Side-chain choices in a minibinder for a Paracoccus cobalamin biosynthesis protein

The surface covered on this Paracoccus cobalamin biosynthesis protein spans several helices, neighbouring loops and short stretches of strand, and mixes nonpolar side chains with charged ones. The binder is a 64-residue minibinder with two helices. All structures and effects on binding are computed, not measured, and reflect how a predicted interface is judged.

Target sequence: MERHTLRVVGLGLRAAATPEGVQDLFRQLQVMPPLTLAVPAFRQAHPLVAGLQAAGFRLVLIPEEMLLGVSTPTRSPRILARFGTGSLAEACAIIAAGPGARLVEPRVISADGCVTAALAQSERPVP

Starting binder sequence: NFSFFGSSKKAIKAWKRWEKRMKKKYYKKGKKVIKKVGKNPNSPEGRKIIKDFLDDYDREFNAI

Modelled complex:
Amino acid sequence: MERHTLRVVGLGLRAAATPEGVQDLFRQLQVMPPLTLAVPAFRQAHPLVAGLQAAGFRLVLIPEEMLLGVSTPTRSPRILARFGTGSLAEACAIIAAGPGARLVEPRVISADGCVTAALAQSERPVP
Amino acid sequence: NFSFFGSSKKAIKAWKRWEKRMKKKYYKKGKKVIKKVGKNPNSPEGRKIIKDFLDDYDREFNAI
Repeated sequence: MERHTLRVVGLGLRAAATPEGVQDLFRQLQVMPPLTLAVPAFRQAHPLVAGLQAAGFRLVLIPEEMLLGVSTPTRSPRILARFGTGSLAEACAIIAAGPGARLVEPRVISADGCVTAALAQSERPVP
Repeated sequence: NFSFFGSSKKAIKAWKRWEKRMKKKYYKKGKKVIKKVGKNPNSPEGRKIIKDFLDDYDREFNAI
């Protein structure tokens, strides 16, 4: 039985997030288009989201209500209190990777503290 | 060595304009919250209005 690996990067952005922060993290994670990026839906108007789509990434927007109850290795108190999950980046990656998702890279933070990323993957049987 | 966004100076300027607009937007919203709660910020209704604003602000600027 052949299997395909689906890889998803979950992305957390502060309003102050800049292109340099995203590029720095994506270099560390060896992330290149056309990889799928999962982003909280409340960030859809952030200029970096449009820029990433224009750069060839496939964007998946994660509604805030889907975050509630998603278990994550990172357990940020502020994120838990506000969203019911420990990390926006990790939760978005897990949700978008779908059933059987596994975090390959837990949350990493850009040097300026304004961008987070996490990598999840799942295996799908080939039809 | 590479940039997803082309010229980084142009992208940074566009981002700074957007951030400035968002800060101004939330400053205006904050002034409306103060006017709406008026003399009763500690009432149940006043506390909810303030909390909803602070939650929206925190989500916009700090949630990561």

Each round alters the parent, the best design so far. Changes always refer to binder residues.

Round 1 makes p.Ile64Pro at the C-terminus. The starting design cannot be placed reliably on the target, so its contacts are unknown. With proline in place, the binder is predicted to underperform the parent. It too lacks a dependable pose, leaving the loss unexplained.

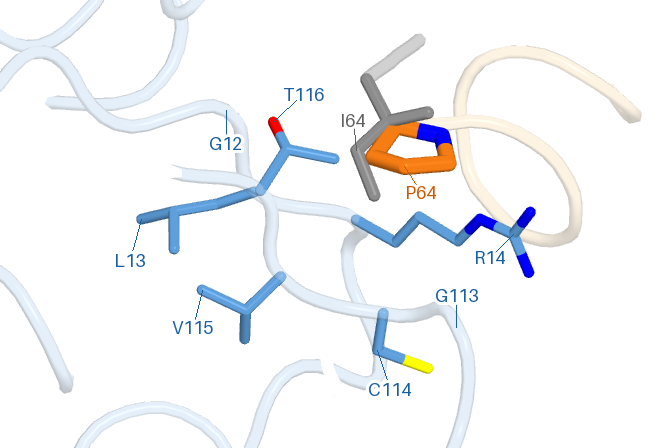
The p.Ile64Pro change near target Gly12, Leu13, Arg14 and Thr116, with the old side chain gray, the new one orange and target residues blue. In every panel, a dashed line is a polar contact in that particular model; some don't hold up in repeat predictions, and the text doesn't count them.

Round 2 evaluates p.Ile12Leu in the first helix, which neither helps nor hurts predicted binding. Neither isomer can be assigned contacts.

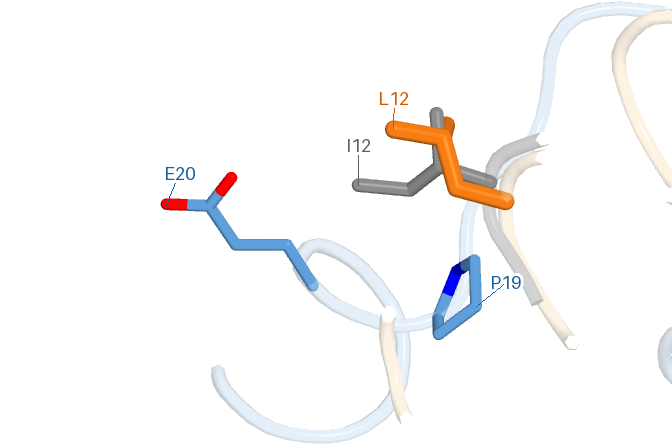
The p.Ile12Leu change near target Pro19 and Glu20.

Round 3 combines p.Phe2Trp in the N-terminal loop, p.Glu19Asp in the first helix, and p.Asp55Glu and p.Glu60Ala in the second. If these are introduced, binding is expected to stay about the same. Placement remains uncertain.

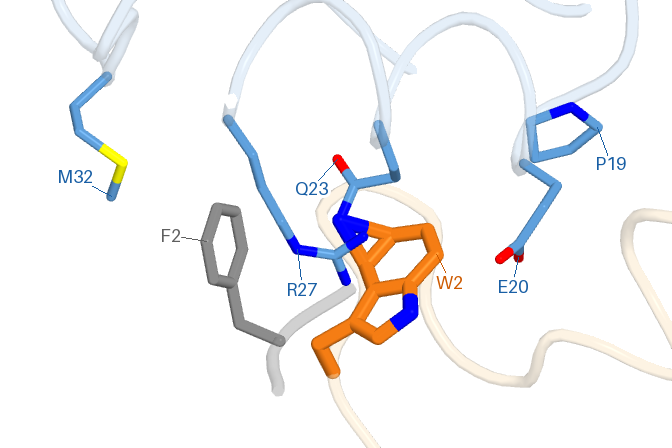
The p.Phe2Trp change near target Gln23, Arg27 and Met32.

Round 4 replaces an acid with a large aromatic through p.Glu60Trp. The variant's modelled binding parallels the parent's. Without a settled pose, this says little about the position.

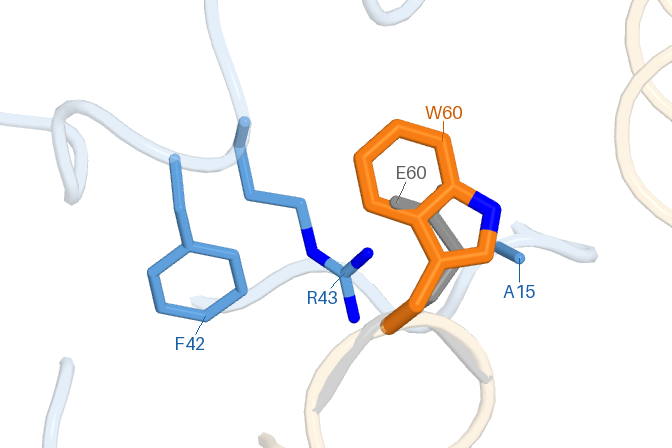
The p.Glu60Trp change near target Ala15, Phe42 and Arg43.

Round 5 puts a long, cationic side chain in the C-terminal loop with p.Ala63Arg. With it in place, the binder is predicted to underperform the parent, and no trustworthy contacts show why.

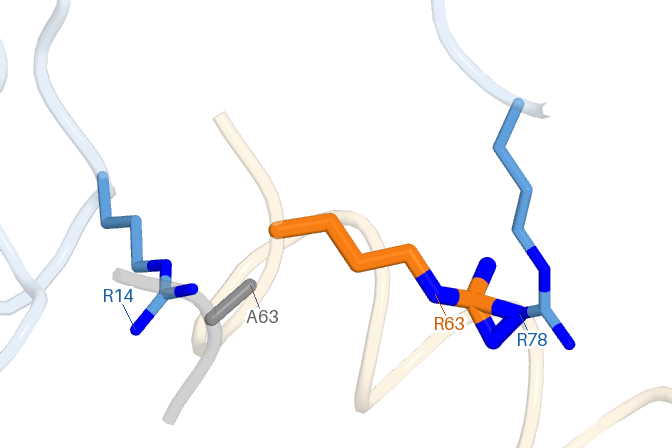
The p.Ala63Arg change near target Arg14 and Arg78, with the old binder laid onto the new pose.

Round 6 evaluates p.Phe61Met, late in the second helix of the still unplaced starting design. It helps predicted binding greatly, and the variant becomes the parent. The binder now has a defined pose, with Met61 resting against target Ala15 and their backbones hydrogen-bonded. Flexible methionine may permit this close approach more readily than a rigid ring.

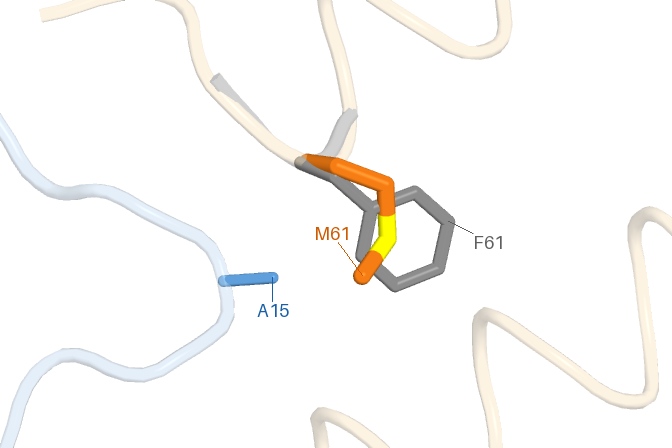
The p.Phe61Met change beside target Ala15.

Round 7 makes p.Glu60Phe, replacing a glutamate that holds target Arg43 by a salt bridge and a backbone hydrogen bond. If it is introduced, binding is expected to weaken. Phe60 keeps the backbone bond and meets target Ala15, but this apparently does not repay the lost charge pair.

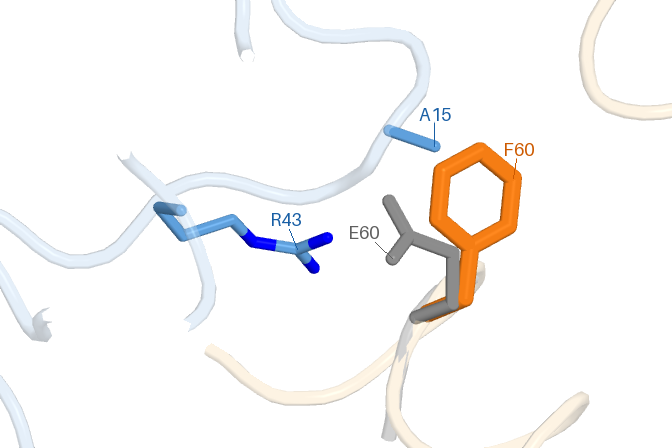
The p.Glu60Phe change with target Ala15 and Arg43.

Round 8 makes p.Glu19Leu, where the glutamate lies against target Ala16. The variant's modelled binding falls far below the parent's. Leu19 touches target Ala15 instead, and binder Trp15 leaves target Pro19 and Leu48, although the N-terminal loop gains contacts. A shift of the first helix may be responsible.

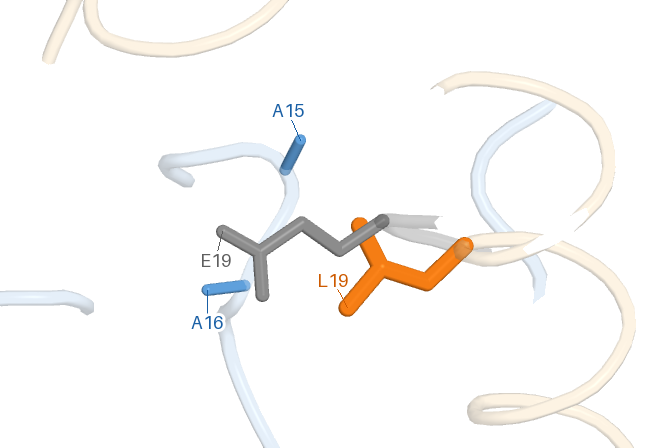
The p.Glu19Leu change with target Ala15 and Ala16.

Round 9 combines p.Ala14Tyr, p.Trp15Asn, p.Arg59Leu and p.Asn62Asp. In the parent, Ala14 touches target Pro47, Trp15 covers target Thr18, Pro19 and Leu48, Arg59 pairs with target Glu64, and Asn62 hydrogen-bonds to target Arg14. With all four in place, the binder is predicted to underperform the parent by a wide margin. Tyr14 keeps its partner and Asp62 forms a salt bridge to target Arg14, but Asn15 trades its packing for a hydrogen bond to the backbone of target Ala17, and Leu59 loses the charge pair. Either loss could matter, and neither is isolated.

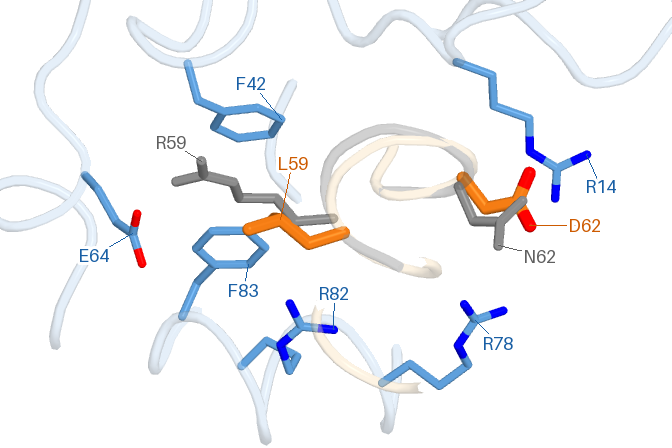
The p.Arg59Leu and p.Asn62Asp changes with target Arg14, Phe42, Glu64 and Phe83.

Round 10 evaluates p.Trp15Val alone, removing the indole from target Thr18, Pro19 and Leu48. It helps predicted binding and is carried forward. Val15 nestles among target Ala16, His46, Pro47 and Leu48, while binder Ser3 and Phe4 gain hydrogen bonds to target Gln23. The compact side chain probably lets both helix and loop seat better.

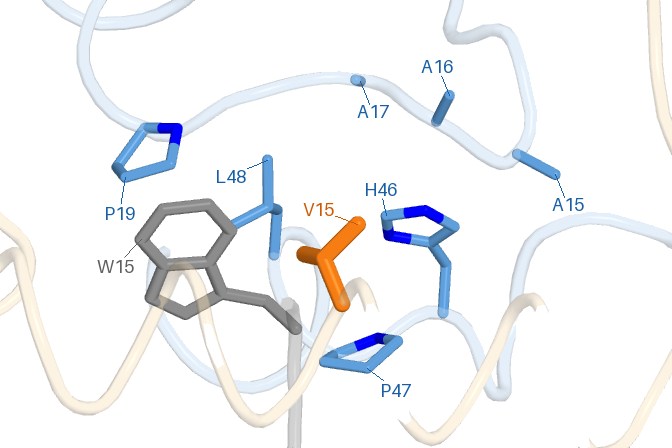
The p.Trp15Val change with target Ala16, His46, Pro47 and Leu48.

Round 11 combines p.Ala11Ser, p.Arg59Ala, p.Met61Phe and p.Asn62Asp. Binder Ala11, Met61 and Asn62 meet target Pro19, Ala15 and Arg14 respectively, while Arg59 lies along target Phe42, Arg82 and Phe83 and pairs with Glu64. If these changes are introduced, binding is expected to weaken sharply. Ser11 and Phe61 keep their partners and Asp62 again pairs with target Arg14, but Ala59 retains only a backbone bond to target Arg43. That truncation is a plausible cost, as is the return of Phe61.

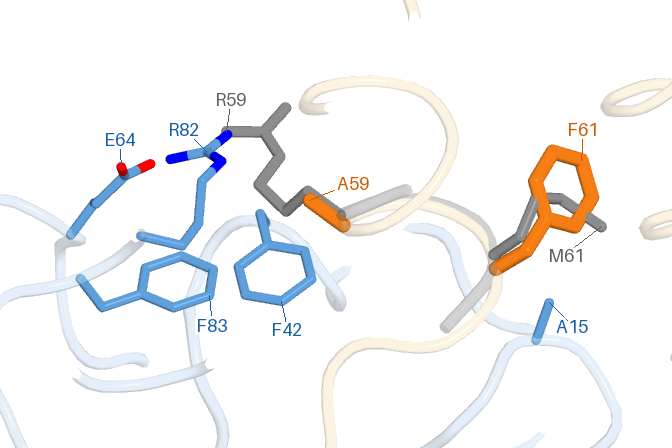
The p.Arg59Ala and p.Met61Phe changes with target Ala15, Phe42, Glu64 and Phe83.

Round 12 repeats p.Ile12Leu, now with the isoleucine touching target Pro19. The variant's modelled binding parallels the parent's, and it is not kept. Leucine also reaches target Thr18, seemingly to little effect.

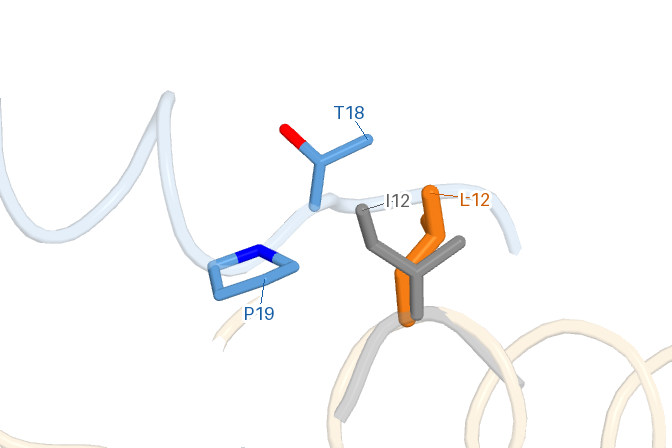
The p.Ile12Leu change with target Thr18 and Pro19.

Round 13 combines p.Phe2Tyr, p.Phe5Val, p.Asp56Gly and p.Glu60Gln. Binder Phe2 touches target Met32, and Phe5 sits among target Pro19, Val22, Gln23, Leu48, Gly51 and Leu52. Binder Asp56 grazes target Arg82, and Glu60 pairs with target Arg43. With these changes in place, the binder is predicted to fall far short of the parent, and it can no longer be placed reliably. Shrinking Phe5 may vacate a hydrophobic pocket, though glycine in a helix and the neutralized Glu60 could contribute.

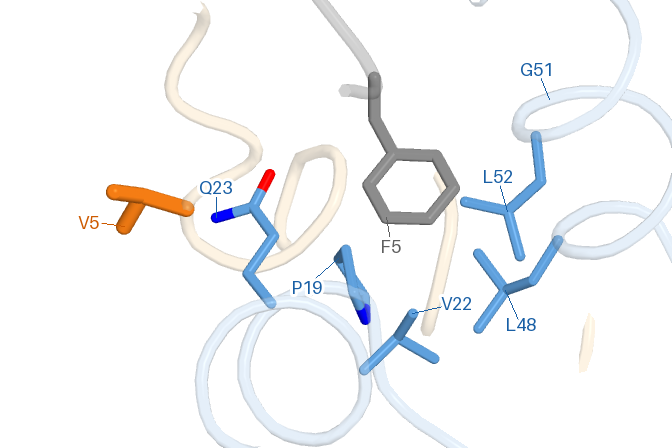
The p.Phe5Val change near target Val22, Leu48 and Leu52, with the variant laid onto the earlier design's pose.

Round 14 evaluates p.Ile12Val, shortening the side chain on target Pro19. It neither helps nor hurts predicted binding. Valine keeps the contact, suggesting that the extra carbon is dispensable.

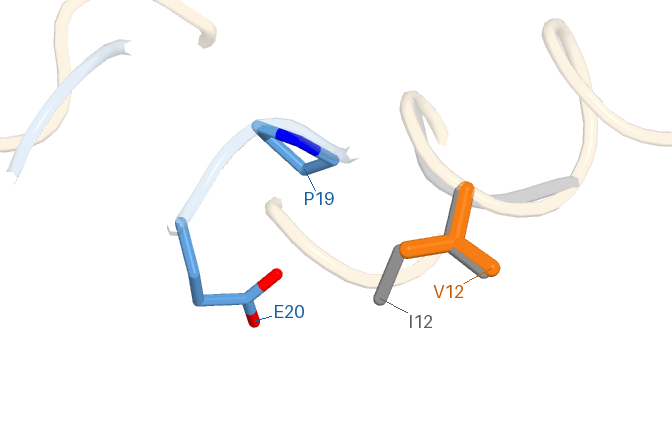
The p.Ile12Val change with target Pro19 and Glu20.

Round 15 makes p.Ala63Trp, where alanine touches target Phe83 and makes a backbone hydrogen bond to target Arg43. If it is introduced, binding is expected to weaken greatly. Trp63 adds contacts with target Arg78, Ile79 and Arg82, yet binder Asn62 loses target Arg14 and binder Ile64 loses target Gly12. The bulky ring seems to find room at its neighbours' expense.

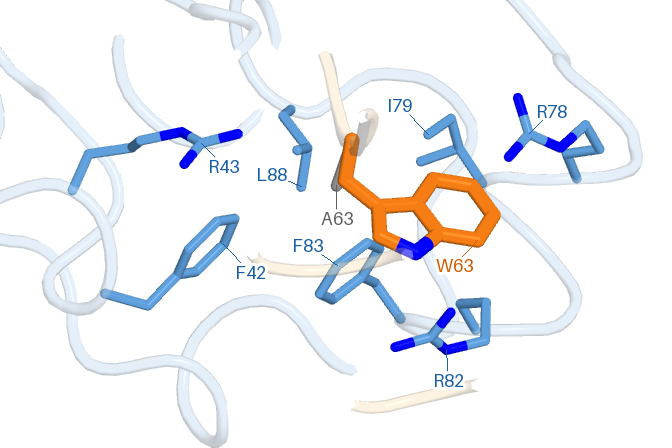
The p.Ala63Trp change with target Arg78, Ile79, Arg82 and Phe83.

Round 16 combines p.Phe4Val, p.Glu19Ala, p.Glu60Gln and p.Ala63Leu. Binder Phe4 is surrounded by target Gln23, Phe26, Met32, Pro33, Leu52, Ala55 and Phe57, while the other three meet target Ala16, Arg43 and Phe83 respectively. The variant's modelled binding underperforms the parent's. Val4 reaches only target Gln23, Ala19 just brushes target Ala15, Gln60 exchanges the salt bridge for a hydrogen bond, and Leu63 spreads as tryptophan does. The vacated pocket is a likely cost, but the effects cannot be separated.

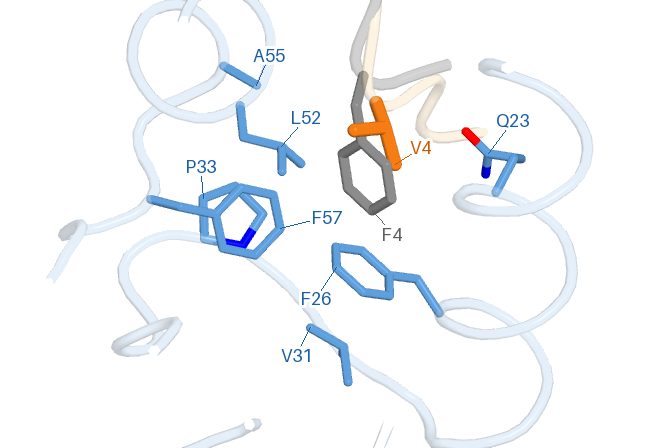
The p.Phe4Val change with target Gln23, Phe26, Leu52 and Phe57.

Round 17 combines p.Ile12Leu, p.Trp18Tyr, p.Arg59Lys and p.Ile64Ala. Binder Ile12 touches target Pro19, Trp18 covers target Ala45 to Pro47, Arg59 pairs with target Glu64, and Ile64 spans target Gly12 to Arg14 and Cys114 to Thr116. With all four in place, the binder is predicted to outperform the parent, and replaces it. Leu12 adds target Thr18, Tyr18 exchanges target Ala45 for Ala15, and Lys59 preserves arginine's contacts. Ala64 packs only against target Gly12 to Arg14 but keeps a backbone bond to target Thr116, while binder Asn62 now makes a backbone bond to target Arg14. The smaller residues may fit more easily, but the contacts do not clearly explain the gain.

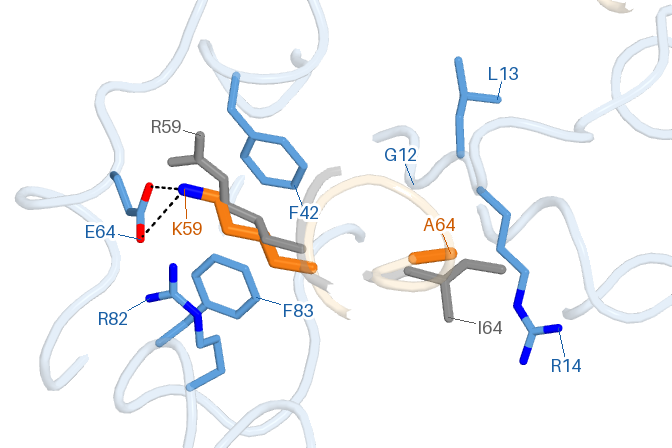
The p.Ile64Ala and p.Arg59Lys changes with target Gly12, Arg14, Phe42 and Glu64.

Round 18 evaluates p.Val15Trp, where valine contacts target Ala16 and His46 to Leu48. It hurts predicted binding. The indole returns to target Thr18, Pro19 and Leu48, and binder Phe4, Leu12 and Ala14 lose target Leu52, Pro19 and Pro47 respectively. As round 10 suggests, bulk here probably props the binder away.

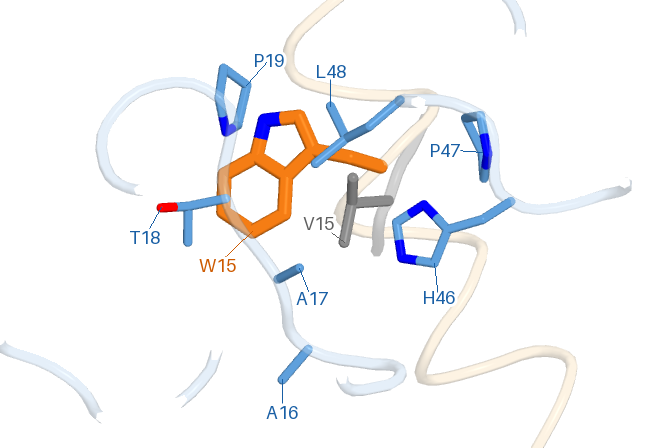
The p.Val15Trp change with target Thr18, Pro19, His46 and Leu48.

Round 19 makes p.Leu12Tyr, where leucine rests on target Thr18 and Pro19. If it is introduced, binding is expected to stay about the same, so the parent stands. Tyrosine touches the same residues, consistent with a tolerant position.

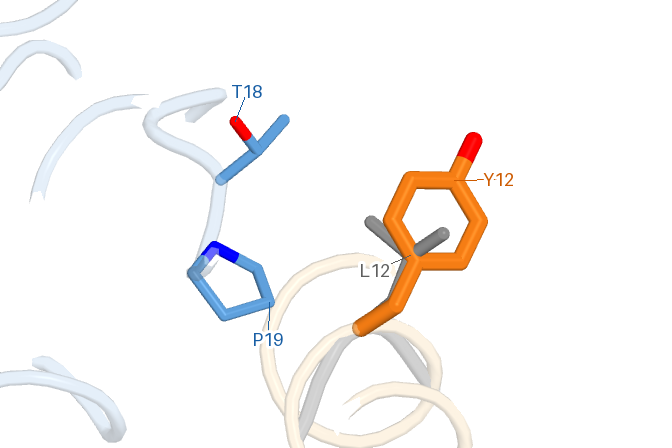
The p.Leu12Tyr change with target Thr18 and Pro19.

The best design is that of round 17, carrying p.Ile12Leu, p.Trp15Val, p.Trp18Tyr, p.Arg59Lys, p.Phe61Met and p.Ile64Ala. Its interface is confidently modelled, and its predicted binding is far better than that of the start.

Final binder sequence: NFSFFGSSKKALKAVKRYEKRMKKKYYKKGKKVIKKVGKNPNSPEGRKIIKDFLDDYDKEMNAA

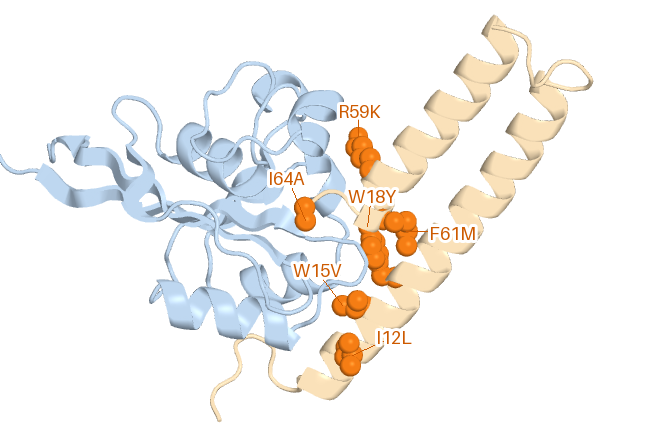
The final complex, with the target pale blue, the binder pale orange and side chains that differ from the start as orange spheres.

Against this target, the predictions most clearly favor flexible methionine at binder position 61, beside target Ala15, and compact, nonpolar valine at 15, against target His46 to Leu48. They favor glutamate over the hydrophobic replacement at both 19 and 60, the latter pairing with target Arg43. On evidence from combined changes only, they also favor phenylalanines at 4 and 5 to fill the hydrophobic pockets around target Leu52, and a long, cationic residue at 59 to reach target Glu64.

Binder position 63 fares best as alanine, 64 accommodates alanine, and 12 accepts varied hydrophobic residues. The predictions argue against proline at 64 and bulk at 15 or 63, where a large side chain makes contacts of its own but appears to dislodge its neighbours.